# Designing a minibinder against the porin thermoregulatory protein

The target is the porin thermoregulatory protein of Enterobacteriaceae.

Target sequence: MFRLAANHSKQQPSKPCEAELTRVLLFTVLSNFLEQSRFIALLMYILRSSVRDSVCRIIQSDIQHYWNLRIVASSLCLSPSLLKKKLKNENTSYSQIVTECRMRYAVQMLLMDNKNITQVAQLCGYSSTSYFISVFKAFYGLTPLNYLAKQRQKVMW

Starting binder: DPSSDGELSAEEYRELARYTRRYLRLVKLVGDQNDPLIRELIAALEKARVAVEQGASSSEVRALMRRVLDLMYAIQAARAAAQ

Computed backbone of the complex, before any changes:
Amino acid sequence: MFRLAANHSKQQPSKPCEAELTRVLLFTVLSNFLEQSRFIALLMYILRSSVRDSVCRIIQSDIQHYWNLRIVASSLCLSPSLLKKKLKNENTSYSQIVTECRMRYAVQMLLMDNKNITQVAQLCGYSSTSYFISVFKAFYGLTPLNYLAKQRQKVMW
Amino acid sequence: DPSSDGELSAEEYRELARYTRRYLRLVKLVGDQNDPLIRELIAALEKARVAVEQGASSSEVRALMRRVLDLMYAIQAARAAAQ
Repeated sequence: MFRLAANHSKQQPSKPCEAELTRVLLFTVLSNFLEQSRFIALLMYILRSSVRDSVCRIIQSDIQHYWNLRIVASSLCLSPSLLKKKLKNENTSYSQIVTECRMRYAVQMLLMDNKNITQVAQLCGYSSTSYFISVFKAFYGLTPLNYLAKQRQKVMW
Repeated sequence: DPSSDGELSAEEYRELARYTRRYLRLVKLVGDQNDPLIRELIAALEKARVAVEQGASSSEVRALMRRVLDLMYAIQAARAAAQ
């Protein structure tokens, strides 16, 4: 049981005492962030995980969620500008990775029975089915319907 | 890089053991034990720590650490989104 938190919530301590407690809590938070950052870096090194791969894994954990750059950078313990720089050095961009993740998920959903194109678009985080179709065609060279038809011809064997 | 051939070096095992123990202690100290993701992270870290300390195969250690890293990302993303 955290007795200090309970006492803190019931009393307004003097300025020096509250400032000291705040400074201790801030130092603890900063130290924890640094330890977390170093551990993430070690794990990425051991796993041979590129920054691109890590971004993709974060986005794929909830494909329908709005993943802005700031949130993803925070997850990697990076500033947004440093994340952009690292992705550029890997010859990609944040928007390219989001599109790639959504398009790969779209294929998975298309190949499952009982899903129409509108449902697939929604599952991939698109509010407009027509826009989804245009992005899908730009990415794969075929509309979702034609892609599905082509794959079903292959599977019938 | 020799570690890219699949085998973790003795130094890499020592670093993993050291940092896994430190981070596990940190999460137990400051983590919200009522948060299911935090509980999953603790369990994954404990399993990974044991595997590293017992010298489990590089393949097994990497799989356990992949799970740890994915959980760390999920927790940090959830915290960032709540802001």

Every structure and outcome here is a computed prediction, and no binding has been measured.

1. The first trial applies Asp5Ala/Leu8Val/Thr20Val/Ala77Pro to the starting binder, our initial parent. Asp5 and Thr20 graze target Arg48 and Phe39 respectively, Leu8 rests on target Ile46, and Ala77 meets target Trp67 while its backbone hydrogen-bonds to target Ser75. The variant is a much poorer predicted binder, with no reliable pose. A proline disrupting helix 3 is a plausible cause, though the other changes may contribute.

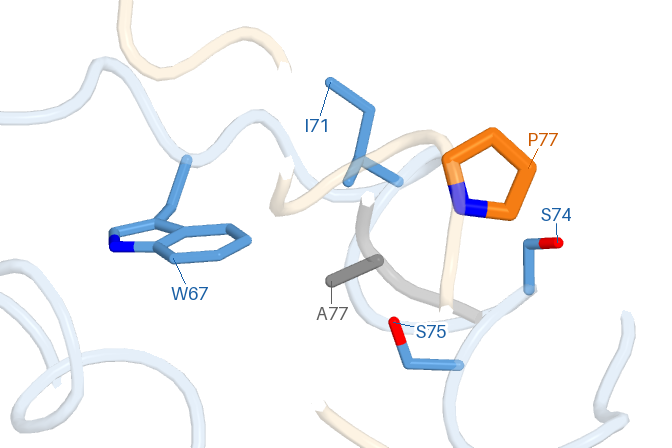
Ala77Pro near target Trp67 and Ser75, with the old side chain in gray, the new one in orange and target residues in blue. Only one of the repeated predictions is pictured each time, with dashes for its possible hydrogen bonds; a bond that most other predictions lack is treated as absent in the text.

2. Next comes Leu8Phe/Thr20Trp/Tyr73Asn/Ala80Ile. Leu8 and Thr20 sit as before, and Ala80 touches target Ile71. Tyr73, on helix 3, lies against target Ile58 and Leu76 and hydrogen-bonds to target Ser54. The set is predicted to be very harmful, leaving the binder's placement uncertain. A small, polar asparagine probably covers that hydrophobic patch badly, and the larger side chains elsewhere may cause crowding.

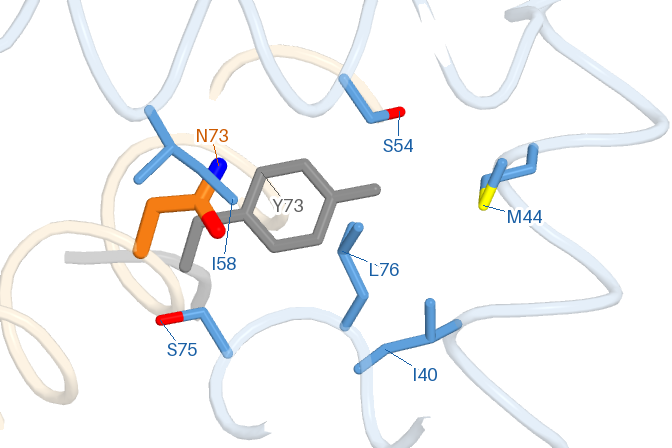
Tyr73Asn beside target Ser54, Ile58 and Leu76.

3. Arg22Ile/Arg66Leu/Val68Leu/Tyr73Asn revisits Tyr73. Of the other old residues, Arg22 forms a salt bridge with target Glu35, Arg66 lies along target Leu47 and Arg57, and Val68 touches target Phe39. This too is a far poorer predicted binder without a dependable pose. Suspicion falls on the shared Tyr73Asn, but neither trial isolates it.

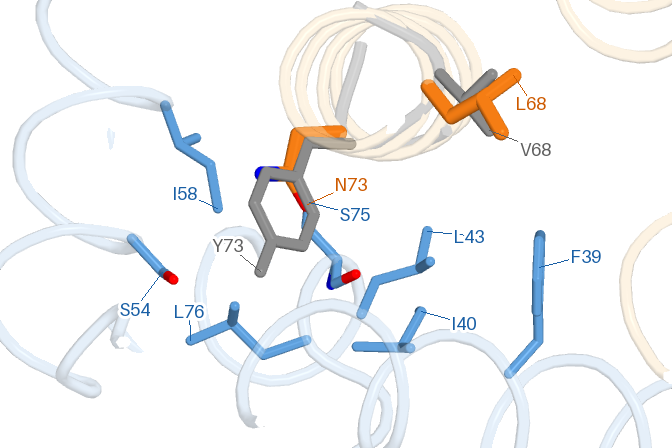
Tyr73Asn and Val68Leu with target Phe39, Ser54, Ile58 and Leu76.

4. Asp70Arg/Tyr73Val replaces the same tyrosine along with Asp70, the salt-bridge partner of target Arg57. The pair is predicted to be harmful. Val73 still touches target Ile58 and Leu76 but no longer reaches Ser54, while the binder's new Arg70 puts a positive charge beside target Arg57. Charge repulsion and thinner packing could both be responsible.

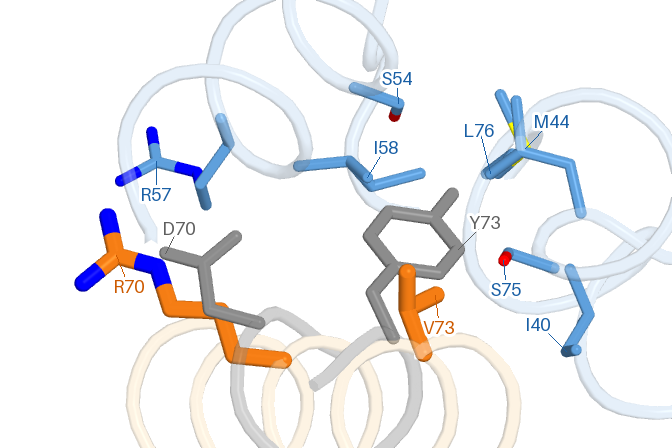
Tyr73Val and Asp70Arg near target Ser54, Arg57, Ile58 and Leu76.

5. In Gly6Tyr/Met65Phe, the loop residue Gly6 has no lasting target contact, and Met65 on helix 3 touches target Leu43. The result is a better predicted binder and becomes the parent. Tyr6 lies against target Leu47 and Arg48 and hydrogen-bonds to the target backbone at Ile46 and Leu47, while Phe65 reaches target Phe39 as well as Leu43. Binder Glu12 also gains a salt bridge with target Arg48. Either ring may help by covering more surface, evidently outweighing a few contacts lost nearby.

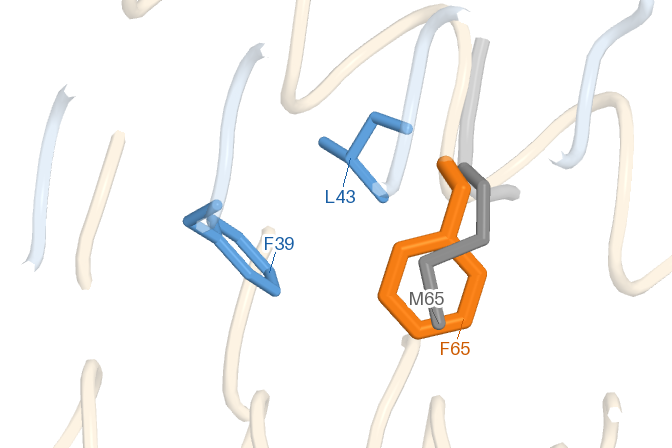
Met65Phe beside target Phe39 and Leu43.

6. Gly31Val/Asp70Glu alters a loop glycine that brushes target Met1, and the aspartate paired with target Arg57. The prediction is that these changes are harmful. Glu70 keeps the salt bridge and Val31 makes no persistent contact, so the contacts explain little. Valine may strain a turn that suits glycine.

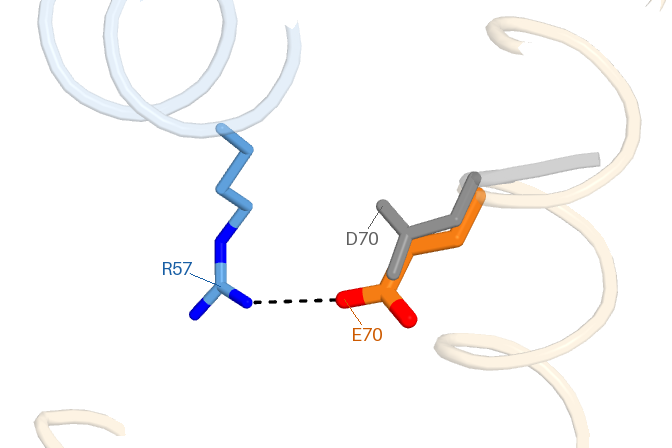
Asp70Glu beside target Arg57.

7. Leu29Ala/Tyr73Leu changes a helix 1 residue with no regular target contact, and the tyrosine over target Ser54, Ile58 and Leu76. A poorer predicted binder results. Leu73 packs against target Ile40, Ile58 and Leu76 and makes a backbone hydrogen bond to Ser75, but it leaves Ser54, and binder Ala77 loses its own bond to that same target Ser75. Tyrosine's reach may fit this patch better, although trimming Leu29 could also matter.

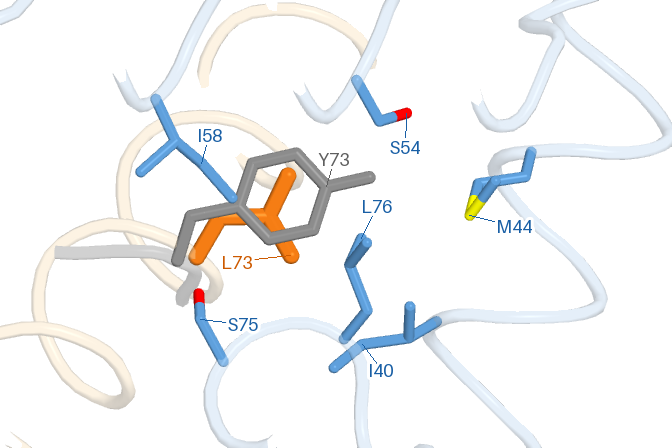
Tyr73Leu among target Ile40, Ser54, Ile58 and Leu76.

8. Ala81Glu acts alone near the end of helix 3, where the alanine has no consistent contact with the target. It is predicted to be helpful and is carried forward. Glu81 hydrogen-bonds to target His65 and lies against target Ile71. The longer side chain likely extends the interface, offering its carboxylate to the histidine and its carbon stem to the isoleucine.

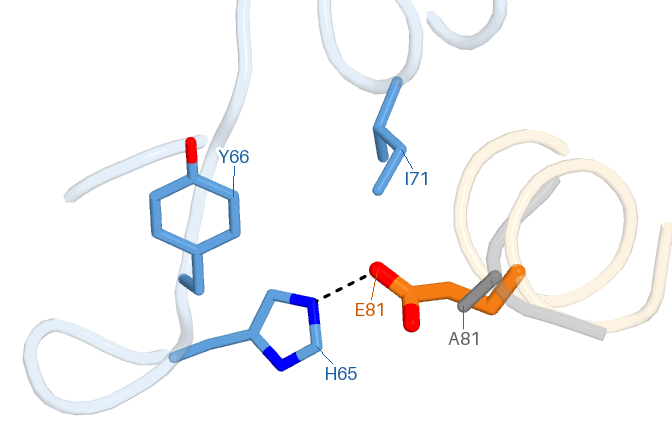
Ala81Glu near target His65, Tyr66 and Ile71.

9. Leu45Phe/Ala80Pro involves Leu45, which touches target Phe39 from helix 2, and Ala80, which now only skims target Arg70, Ile71 and Ser74. The combination is predicted to be very harmful. The pose shifts, Pro80 holds no target contact, and binder Tyr6 lets go of target Leu47, though Phe45 still meets target Phe39. Proline probably distorts the end of helix 3, but its effect is not separated from that of Phe45.

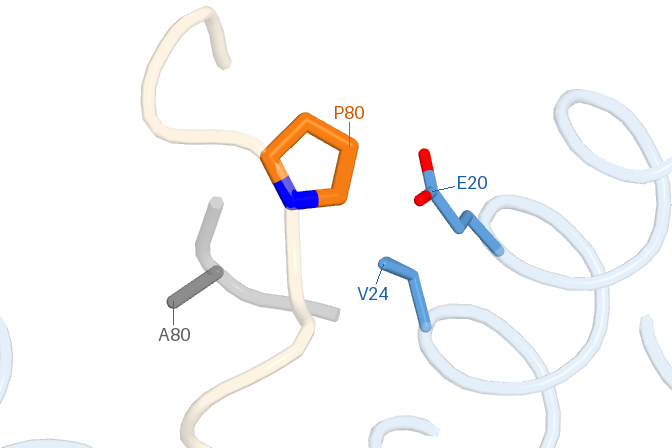
Ala80Pro, shown with target Glu20 and Val24.

10. Glu15Val/Leu16Met changes neighbors on helix 1: Glu15 lightly touches target Leu42, and Leu16 rests on target Ile46. The variant is a far poorer predicted binder, and no trustworthy pose emerges. The old contacts hardly account for so large a drop. Valine's low helix propensity or a looser fit by methionine might contribute.

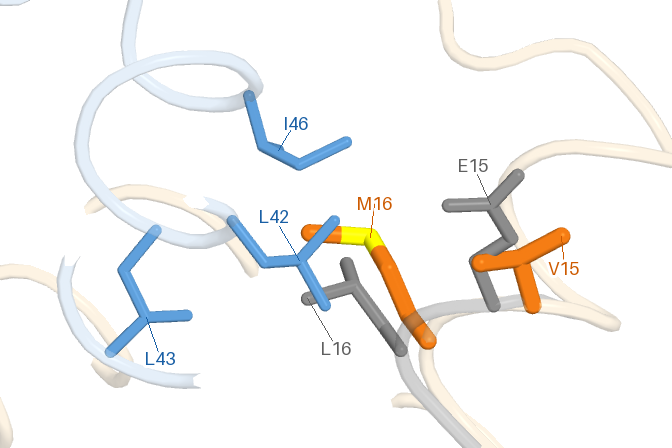
Leu16Met and Glu15Val near target Leu42, Leu43 and Ile46.

11. Tyr23Arg/Leu69Ala/Gln76Asn/Ala80Tyr spans helices 1 and 3. Tyr23 lies on target Glu35, Gln36 and Phe39, and Leu69 on target Ile40 and Leu43. Gln76 hydrogen-bonds to target Gln36 and touches Ser75, while Ala80 skims target Arg70, Ile71 and Ser74. Together the changes give a better predicted binder, the new parent. Arg23 keeps the tyrosine's packing and adds a salt bridge to target Glu35 and a hydrogen bond to Asn32. Asn76 bonds to both target Gln36 and the Ser75 backbone, and Tyr80 settles onto the surface that alanine only skimmed. These gains plausibly outweigh the reduced packing at Ala69 and the loss of binder Tyr73's hydrogen bond to target Ser54, but no single change can take the credit.

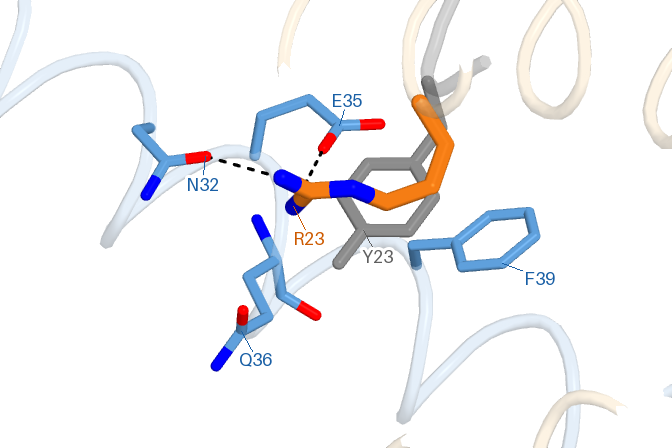
Tyr23Arg with target Asn32, Glu35, Gln36 and Phe39.

12. Leu8Asp/Arg23Lys/Met72Glu/Glu81Ser replaces Leu8 on target Ile46, Arg23 at target Asn32 and Glu35, Met72 on target Gln36, Phe39 and Ile40, and Glu81 at target His65 and Ile71. The set is predicted to be severely harmful, and the binder finds no convincing pose. Placing carboxylates against hydrophobic surfaces at positions 8 and 72 is a likely cost, and the other changes may weaken polar contacts.

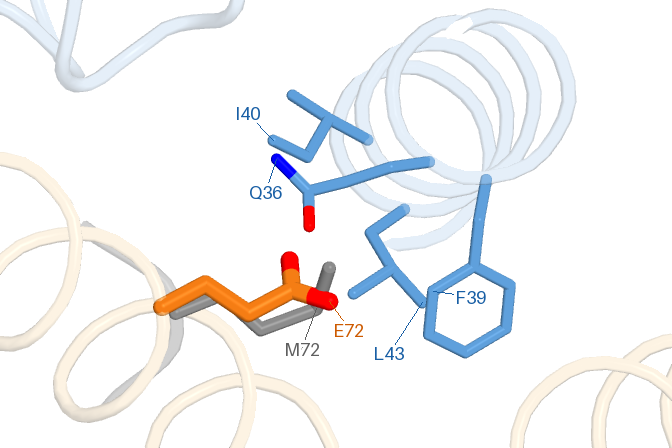
Met72Glu against target Gln36, Phe39, Ile40 and Leu43.

13. Asn76Leu swaps the asparagine linking target Gln36 and the Ser75 backbone for a side chain of similar size. On its own, this makes a much poorer predicted binder. Leu76 has no stable target contact, and binder Glu12, Val30 and Met72 lose contacts too. Leucine's side chain cannot hydrogen-bond, so this site appears to need a polar group, which both asparagine and the earlier glutamine supply.

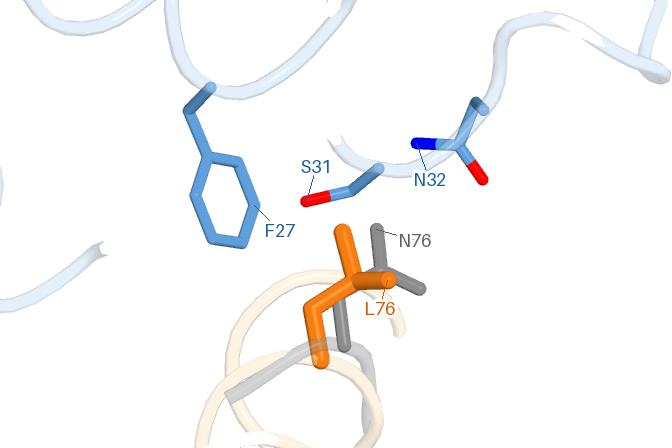
Asn76Leu, shown with target Phe27, Ser31 and Asn32.

14. Leu45Phe/Glu81Leu again changes the leucine on target Phe39, now with the glutamate at target His65 and Ile71. The pair is predicted to be harmful. Leu81 keeps the packing on target Ile71 but loses the bond to His65, which fits the idea that the carboxylate matters. Phe45 may share the blame: it still touches target Phe39, but binder Val68 no longer does.

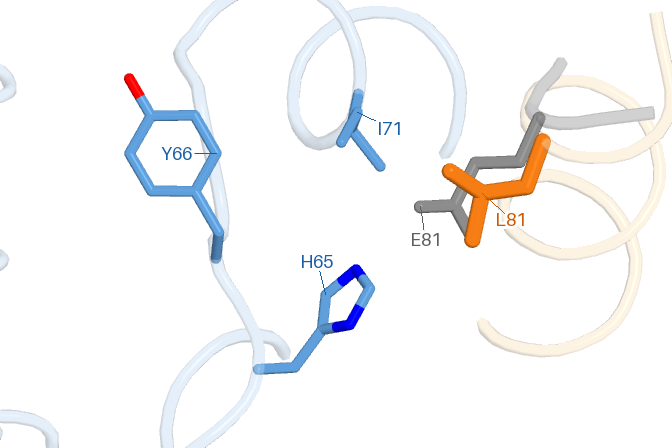
Glu81Leu near target His65, Tyr66 and Ile71.

15. Leu26Thr/Phe65Ala replaces Leu26, which lies against target Asn32 and Glu35, and Phe65, which covers target Phe39 and Leu43. The outcome is a far poorer predicted binder with no well-defined pose. Alanine probably leaves a gap in the hydrophobic center of the interface, and threonine may give less packing on helix 1.

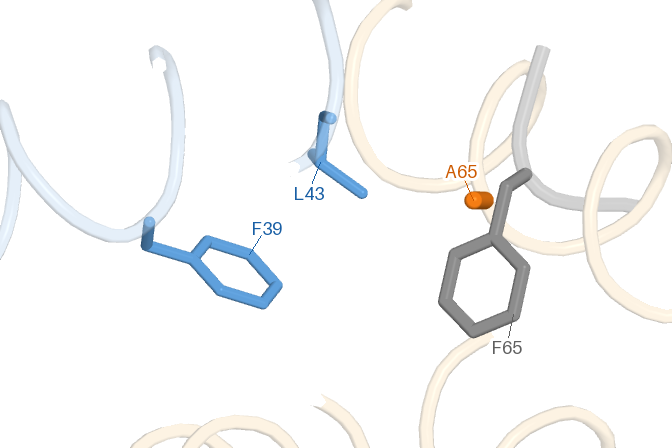
Phe65Ala beside target Phe39 and Leu43.

16. Leu8Tyr changes only the loop leucine on target Ile46. It is predicted to be harmless but no improvement, so the parent stays. Tyr8 keeps the packing and adds a hydrogen bond to that residue's backbone, while binder Tyr19 loses contact with target Arg38. Gains and losses may simply cancel.

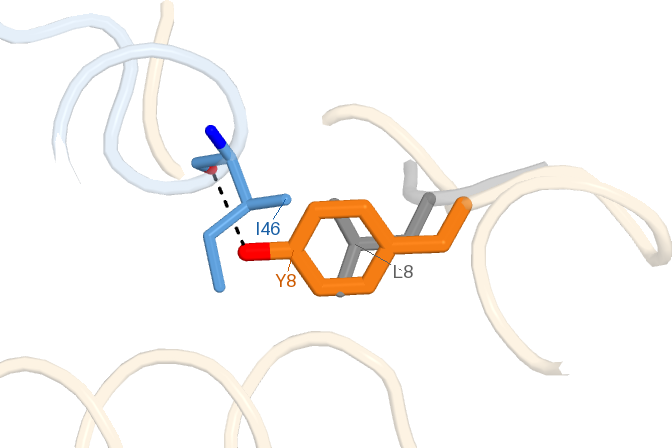
Leu8Tyr beside target Ile46.

17. Leu26Lys/Ala77Lys puts lysines in place of Leu26, on target Asn32 and Glu35, and Ala77, on target Trp67. These changes are predicted to be very harmful. The binder moves, Lys26 only brushes its old partners without pairing with target Glu35, and Lys77 holds no contact. Long, charged side chains seem a poor fit at one or both sites.

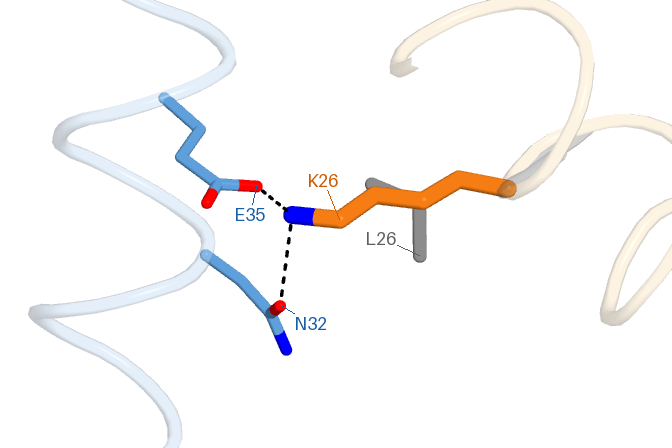
Leu26Lys near target Asn32 and Glu35.

18. Tyr6Phe removes the hydroxyl from the ring that lies on target Leu47 and Arg48 and hydrogen-bonds to the nearby target backbone. The change is predicted to be harmless, with no gain, and is not kept. Phe6 retains the packing without the hydrogen bonds, suggesting that the ring supplies most of whatever this position contributes.

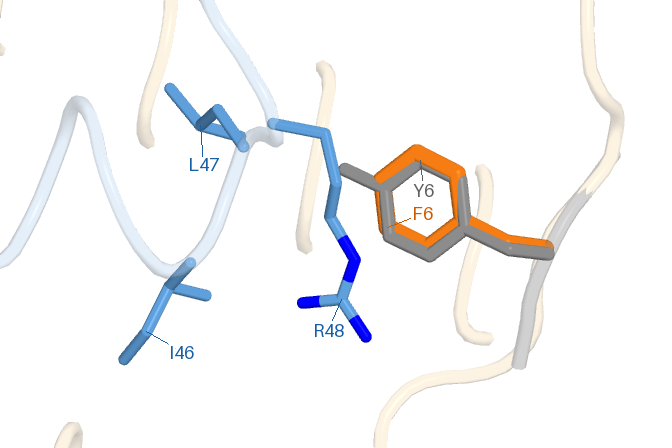
Tyr6Phe with target Ile46, Leu47 and Arg48.

The best design overall comes from trial 11 and carries Gly6Tyr/Tyr23Arg/Met65Phe/Leu69Ala/Gln76Asn/Ala80Tyr/Ala81Glu. It is a far better predicted binder than the starting design, and its interface is modelled with confidence.

Final binder: DPSSDYELSAEEYRELARYTRRRLRLVKLVGDQNDPLIRELIAALEKARVAVEQGASSSEVRALFRRVADLMYAINAARYEAQ

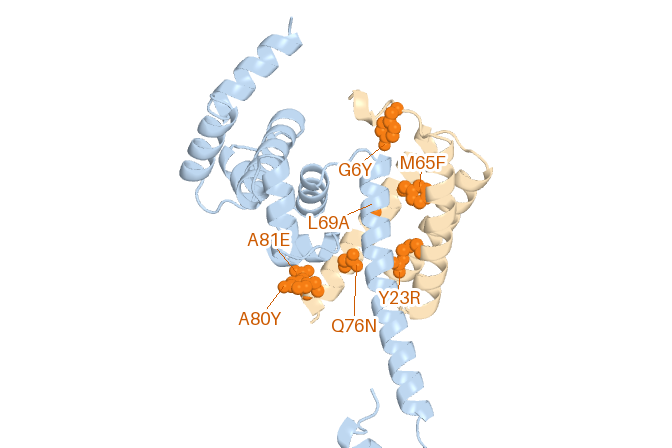
The whole final complex, with the target in pale blue, the binder in pale orange and side chains that differ from the start as orange spheres.

The predictions favor a binder that covers the target's hydrophobic stretch from Phe39 to Leu47 with nonpolar and aromatic side chains, here Leu16, Tyr19, Leu45, Phe65, Val68 and Met72. In the binder's opening loop, tyrosine or phenylalanine serves at position 6, and leucine or tyrosine at 8. Further along helix 3, the favored design keeps Tyr73 over target Ile58 and Leu76, a small Ala77 at target Trp67, and Tyr80 on target Ile71 and its neighbors.

Around this packing, the predictions favor matched polar partners. The clearest cases, each backed by a single change, are a hydrogen-bonding amide at binder position 76, between target Gln36 and Ser75, and glutamate at 81, reaching target His65. The best design also pairs Arg23 with target Asn32 and Glu35, with Leu26 packed alongside, and sets Glu12 and Asp70 against target Arg48 and Arg57 respectively.

The predictions disfavor leucine at binder position 76. On the weaker evidence of combined changes, they also argue against proline in helix 3, smaller side chains at 65 or 73, carboxylates at 8 or 72, lysine at 26 or 77, and a positive charge at 70 facing target Arg57.